# Minibinder replacements against a TfoX N-terminal domain-containing protein

Target, a TfoX N-terminal domain-containing protein from unclassified Desulfobacterales (possibly a single domain of it): MKSEAVFEGLKDLAQKLGITVSEQNFRRLGVRAKSGFCIVKGKSMFLVDKQSAISEKIEILSSYLATLPTDHIYIIPAIRQRLQLAQKGGKGPESILQLEDSK

Starting minibinder, 74 residues: QEELIQQIEEAAEQFEEAQQQGDQQQQQQALEKIGEILEKMSKKEIKKAIKLLKKKGFKNPIVYRYLIAALILQ

The site combined the target's strand residues Gln24, Gly36 to Val40, Lys43, Met45 and Leu47 with nearby Phe26, Leu29 and Lys41 and a loop from Gly30 to Ser35. The binder met it mainly through helix 4, with further contacts from helices 2 and 3. All structures and binding effects here came from computation, not experiment.

Each mutant was made from and compared with the current lead, initially the starting design. Residues below belong to the binder unless assigned to the target.

## Ile72Val

Ile72Val was predicted to leave binding about the same and was not kept. Shortening this helix 4 side chain preserved its contact with target Gln24 but lost target Met45, while Ile68 picked up target Phe26.

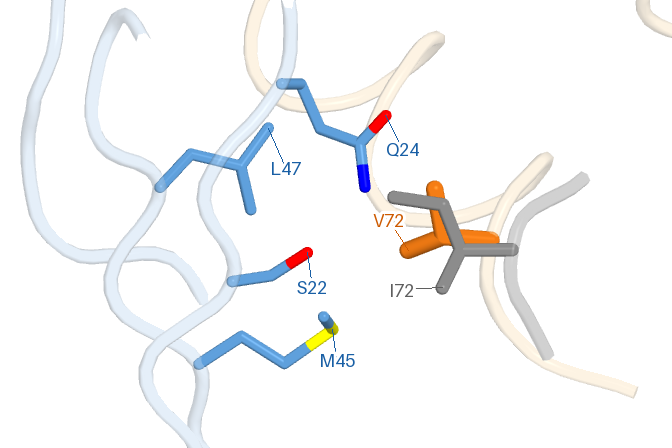
Ile72Val near target Gln24 and Met45, with the old side chain in gray, the new one in orange and target residues in blue. The close-ups each come from a single predicted structure, whose polar contacts are dashed; the text counts only contacts that most of the models share.

## Glu39Trp + Tyr64Trp + Arg65Asn

Glu39Trp + Tyr64Trp + Arg65Asn was predicted to bind far worse. On helix 4, Arg65 had hydrogen-bonded to the backbone of target Lys34, Ser35 and Phe37 while lying against target Gly36, Cys38 and Leu47. The shorter asparagine retained only target Lys34 and Leu47. Trp39 stayed on target Lys41 and Trp64 added target Arg32, but Leu38 and Pro61 lost their backbone hydrogen bonds to the target. The lost bonds probably outweighed the added aromatic surface.

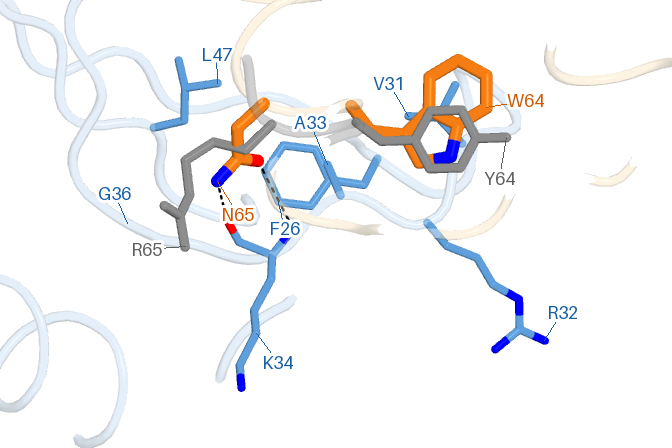
Arg65Asn and Tyr64Trp with target Arg32, Ala33, Lys34 and Leu47.

## Pro61Gly

Pro61Gly was predicted to stabilize the complex and became the current lead. In helix 4, glycine gave up proline's packing against target Ala33 and Lys34 but kept the main-chain hydrogen bond with the latter. The contacts did not explain the gain, although a more flexible backbone may have settled more easily against the target loop.

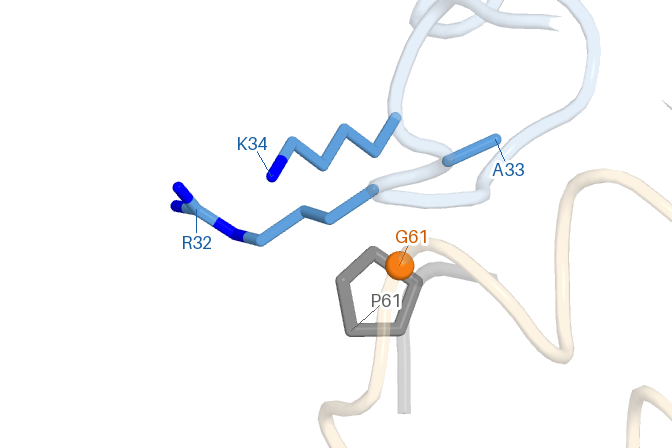
Pro61Gly beside target Arg32, Ala33 and Lys34.

## Glu39Trp + Tyr64Ala + Arg65Asp

Glu39Trp + Tyr64Ala + Arg65Asp was computed to be highly unfavorable. The mutant could not be placed reliably on the target, so its contacts were unknown. Alanine removed the ring that had covered target Val31 and Ala33, and aspartate lacked arginine's reach and hydrogen-bond donors; either could have contributed.

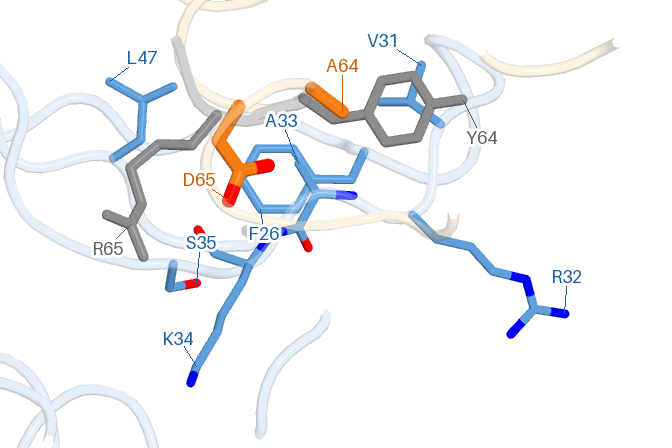
Arg65Asp and Tyr64Ala, superimposed on the earlier design's pose, near target Val31, Ala33, Lys34 and Ser35.

## Gly61Pro + Tyr64Phe + Ile72Leu

Weaker binding was predicted for Gly61Pro + Tyr64Phe + Ile72Leu. Proline regained its old packing, Phe64 kept tyrosine's partners, and Leu72 reached target Met45 and Leu47 as well as Gln24. However, Tyr66 and Ala69 both lost target Val40. Undoing the glycine replacement plausibly contributed, though this mutant did not separate the effects.

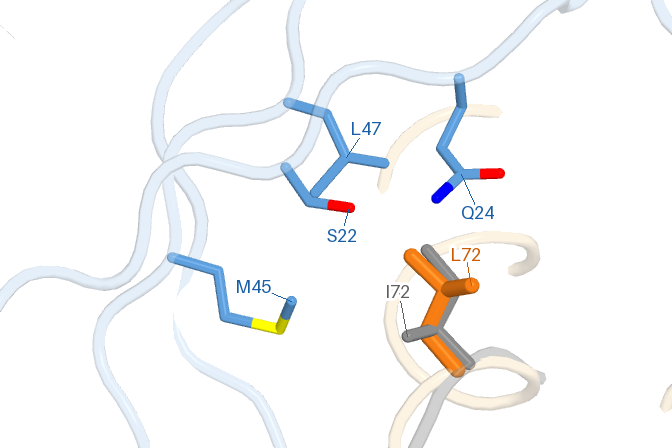
Ile72Leu with target Gln24, Met45 and Leu47.

## Gln28Lys + Tyr66Ile + Gln74Leu

Gln28Lys + Tyr66Ile + Gln74Leu was expected to reduce affinity. Tyr66 in helix 4 had rested on target Cys38 and Val40, which isoleucine only grazed, and Arg65 also lost target Cys38. Position 28 in helix 2 loosened its contact with target Ser102, while the terminal Leu74 gained packing on target Lys41. Poorer coverage of the target strand was a likely cost.

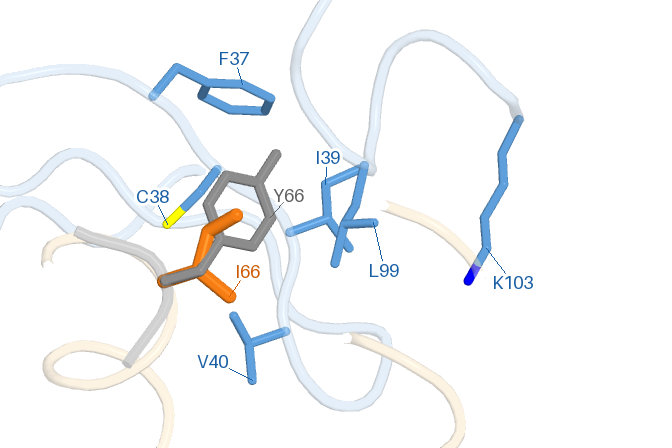
Tyr66Ile facing target Cys38, Ile39 and Val40.

## Ile50Ala + Lys54Asn + Ile68Asp

Ile50Ala + Lys54Asn + Ile68Asp was predicted to destabilize the complex greatly. Ile68 in helix 4 had sat among target Leu29, Val31 and Leu47; aspartate kept only the last and brought a charge into a nonpolar patch, probably at a high desolvation cost. In helix 3, Asn54 touched target Val31 but lost the hydrogen bond to the backbone of target Gly30. New contacts, including those from Ala50 and Leu71 to target Leu29, did not compensate.

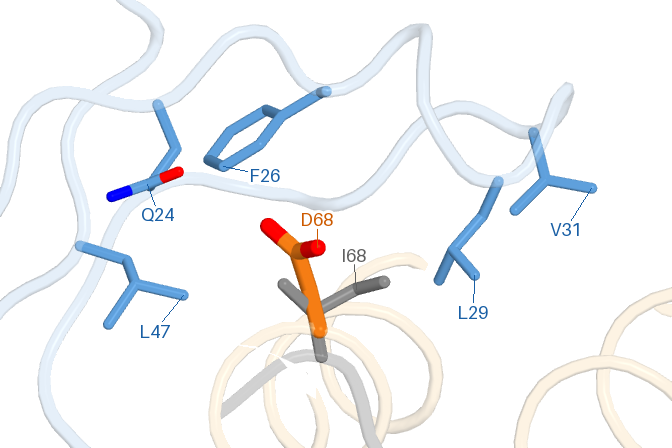
Ile68Asp among target Phe26, Leu29, Val31 and Leu47.

## Lys44Arg

Lys44Arg was computed to be roughly neutral, and the current lead stood. This helix 3 replacement conserved the positive charge, and neither side chain made lasting contact with the target.

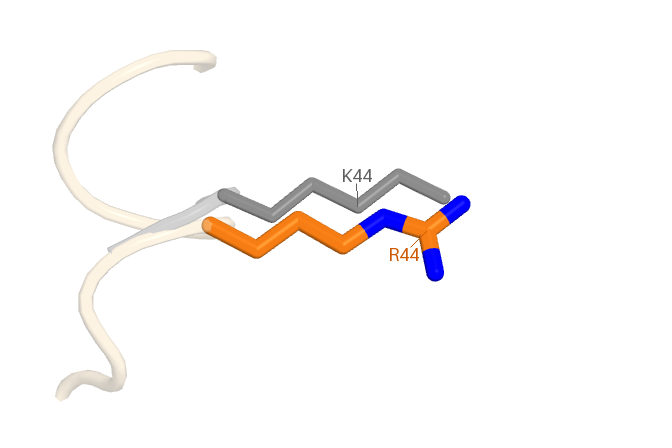
Lys44Arg, with no target residue near enough to be drawn.

## Leu31Glu + Arg65Trp + Ile72Tyr

Leu31Glu + Arg65Trp + Ile72Tyr was predicted to bind far more weakly, and no dependable bound arrangement emerged. Leu31 in helix 2 had no stable target partner, so the bulky rings on helix 4 were the likelier cause. Tryptophan in particular seemed ill suited to reproducing arginine's hydrogen bonds.

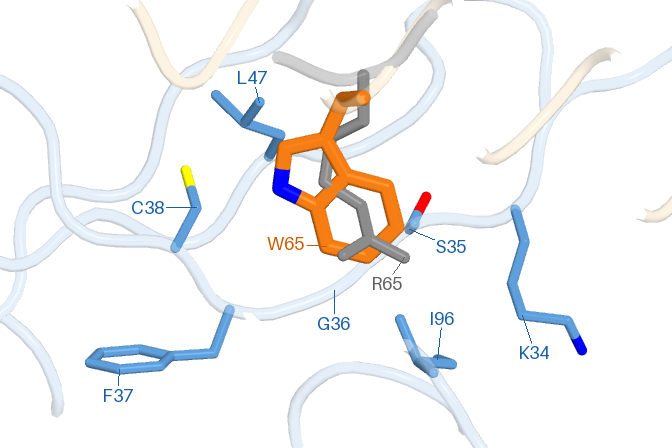
Arg65Trp with target Lys34 to Cys38 and Leu47.

## Glu32Asp + Tyr64His + Arg65Gln

A large reduction in affinity was expected from Glu32Asp + Tyr64His + Arg65Gln. Asp32 in helix 2 lost only glancing contacts with the target's C-terminus, and His64 still met target Val31 and Ala33. Gln65 preserved arginine's packing and its bond to target Lys34, but not those to target Ser35 and Phe37. This suggested that filling the space at position 65 was not enough.

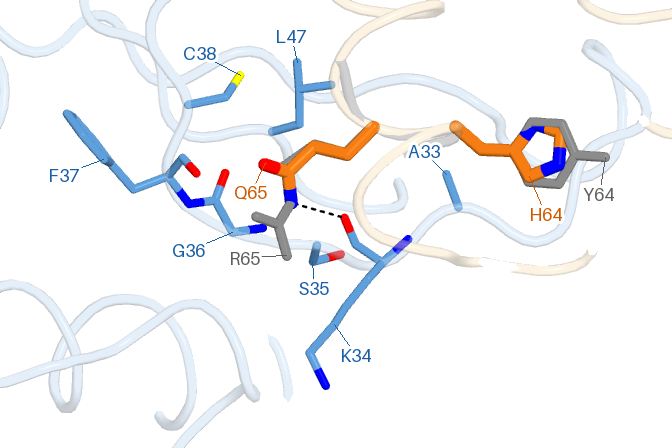
Arg65Gln and Tyr64His beside target Ala33, Lys34, Ser35 and Phe37.

## Glu32Thr + Ile68Trp + Ala70Tyr

Glu32Thr + Ile68Trp + Ala70Tyr was predicted to bind worse. Trp68 kept isoleucine's partners, spread onto target Asn25, Phe26 and Arg28, and hydrogen-bonded to target Gln24. Tyr70 reached target Val40, while Thr32 had no lasting contact. Meanwhile Tyr66, Ala69 and Leu73 lost target Val40, Leu47 and Lys41, respectively. The larger rings may have gained their contacts by disturbing the fit of the rest of helix 4.

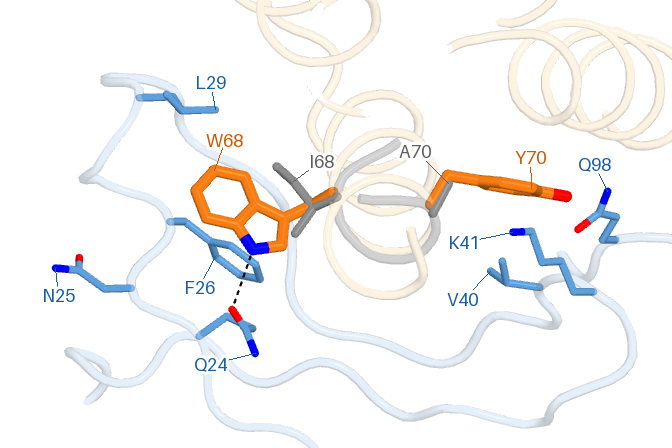
Ile68Trp and Ala70Tyr with target Gln24, Phe26, Leu29 and Val40.

## Ala69Tyr

On its own, Ala69Tyr was computed to be strongly unfavorable. The small helix 4 alanine had fitted against target Val40 and Leu47. Tyrosine extended across target Cys38 to Val40 and Met45 and hydrogen-bonded to the backbone of target Lys43. It apparently crowded out its neighbors, since Tyr66 lost target Val40 and Leu73 lost target Lys43 and Met45.

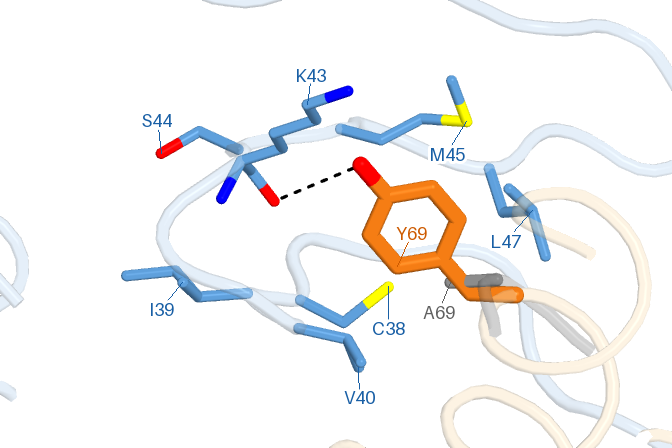
Ala69Tyr near target Cys38, Val40, Lys43 and Met45.

## Arg65His

Arg65His was predicted to destabilize the complex severely, leaving no trustworthy model of its contacts. This mutant isolated position 65. Histidine, short and mostly uncharged, was probably unable to span the target backbone as arginine had.

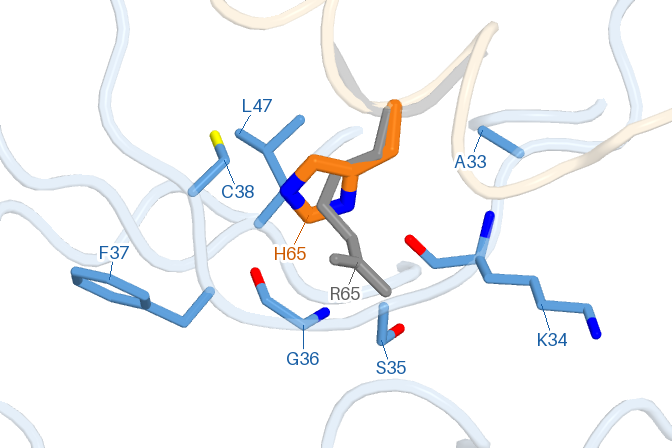
Arg65His alongside target Lys34, Ser35, Gly36 and Phe37.

## Gln1Ser + Gln20Lys + Gly35Ala

Tighter binding was predicted for Gln1Ser + Gln20Lys + Gly35Ala, and these replacements joined Pro61Gly in the current lead. Position 1 at the N-terminus and position 20 in helix 1 had no persistent target contact before or after, and Ala35 only brushed target Ile39. The contacts explained little. Alanine may have steadied helix 2, since it favors helices more than glycine does, but no replacement was tested alone.

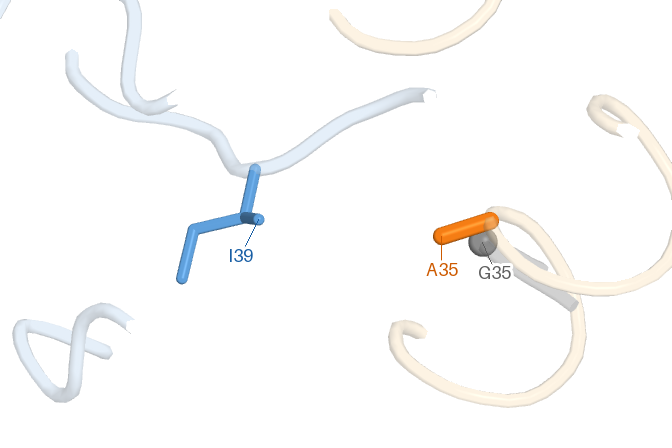
Gly35Ala next to target Ile39.

## Glu2Asn + Glu39Ala + Lys54Gln

Glu2Asn + Glu39Ala + Lys54Gln was expected to enhance affinity and became the current lead. Position 2 in helix 1 stayed out of the interface, Ala39 in helix 2 largely withdrew from target Lys41, and Ala69 lost target Val40. Gln54 kept the hydrogen bond to the backbone of target Gly30, so that bond did not need a charged donor. No new contact accounted for the gain.

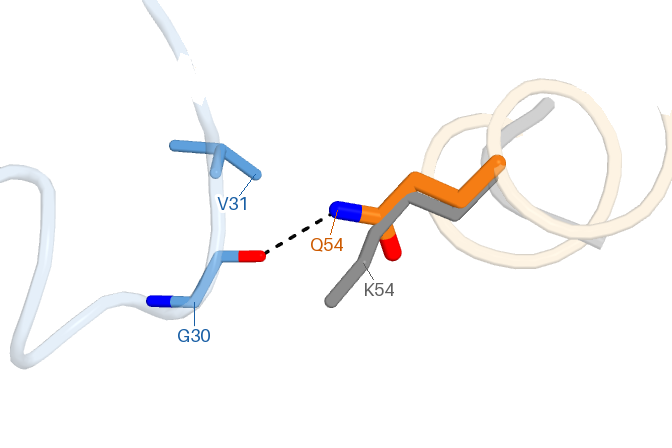
Lys54Gln with target Gly30 and Val31.

## Ile50Met + Arg65Val + Leu73Tyr

Ile50Met + Arg65Val + Leu73Tyr was predicted to bind much worse. Met50 made fuller contact with target Val31, and Tyr73 kept leucine's partners at the end of helix 4. Val65 touched only target Leu47 and made none of arginine's hydrogen bonds, the most likely source of the loss.

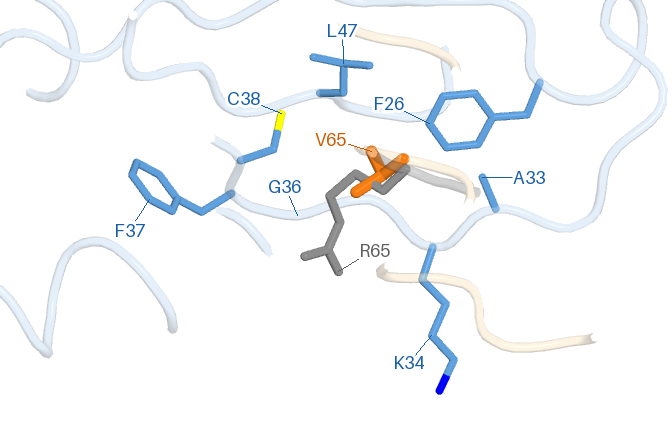
Arg65Val near target Lys34, Phe37, Cys38 and Leu47.

## Ile68Val

Ile68Val left predicted affinity essentially unchanged and was not carried forward. Valine lost target Leu29 but stayed against target Val31 and Leu47, suggesting that a smaller nonpolar side chain was sufficient here.

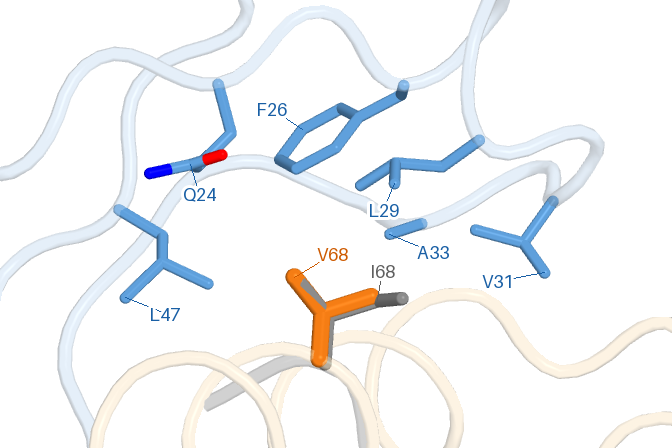
Ile68Val among target Leu29, Val31 and Leu47.

## Ala39Trp + Arg65Gln + Ala69Leu

Ala39Trp + Arg65Gln + Ala69Leu was computed to be very unfavorable, and its position on the target was uncertain. It both removed the arginine and enlarged position 69, so lost hydrogen bonds and crowding were plausible causes. The effect of Trp39 could not be separated.

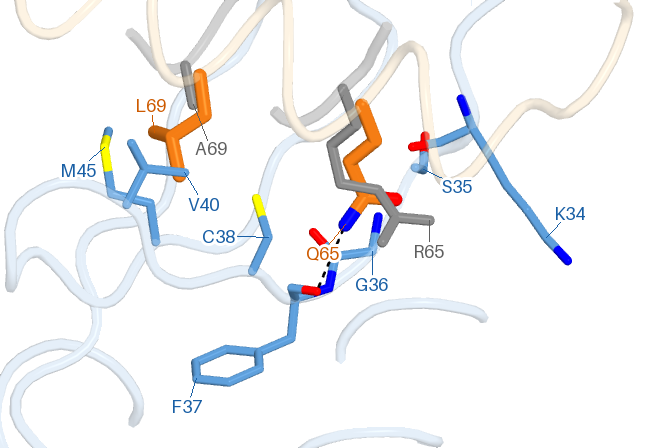
Arg65Gln and Ala69Leu with target Lys34, Cys38, Val40 and Met45.

## Arg65Glu

Arg65Glu was predicted to bind much more weakly. Glutamate kept arginine's packing partners and was modelled with hydrogen bonds to the backbone of target Gly36 and Phe37, but lost those to target Lys34 and Ser35. A carboxylate cannot donate to backbone carbonyls as arginine can, which probably made it a poor match for this loop.

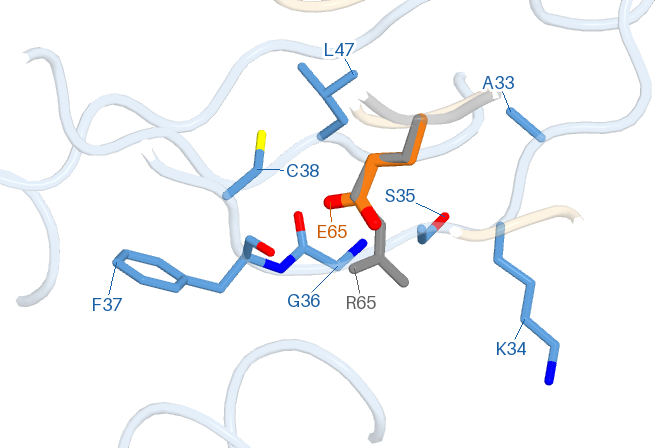
Arg65Glu beside target Lys34 to Cys38 and Leu47.

## The final design

The best design overall was: SNELIQQIEEAAEQFEEAQKQGDQQQQQQALEKIAEILAKMSKKEIKKAIKLLQKKGFKNGIVYRYLIAALILQ

It carried Gln1Ser + Glu2Asn + Gln20Lys + Gly35Ala + Glu39Ala + Lys54Gln + Pro61Gly and was predicted to bind far better than the start, with a confidently modelled interface. Its replacements lay at the edge of the interface or outside it, leaving the central side chains of helix 4 intact.

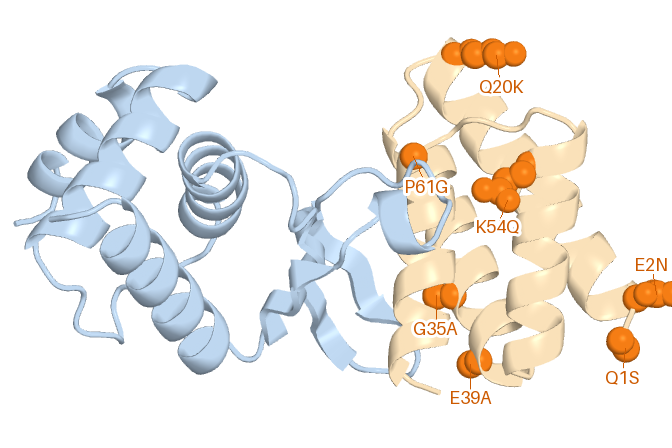
The final complex, with the target in pale blue, the binder in pale orange and side chains that differ from the start as orange spheres.

## What this target wants from a binder

Above all, the predictions favored arginine at binder position 65, long enough to lie across target Gly36, Cys38 and Leu47 while hydrogen-bonding to the backbone of target Lys34, Ser35 and Phe37. Every mutant lacking it was predicted to bind far worse, including the single histidine and glutamate replacements.

Around it, they favored closely fitted nonpolar packing: isoleucine or valine at 68 against target Val31 and Leu47, a small alanine at 69, and isoleucine or valine at 72 by target Gln24. Tyr64 on the target loop, Tyr66 on target Cys38 and Leu73 near target Val40 and Met45 completed the face, though these were never varied alone. At the edge, glycine was preferred to proline at 61, and either lysine or glutamine at 54 reached the backbone of target Gly30.

The predictions argued against bulk at 69 and, less directly, against a charge at 68 or large rings at 68 and 70. Mutants that gained contacts through bulky side chains at the expense of their helix 4 neighbors were computed to be unfavorable.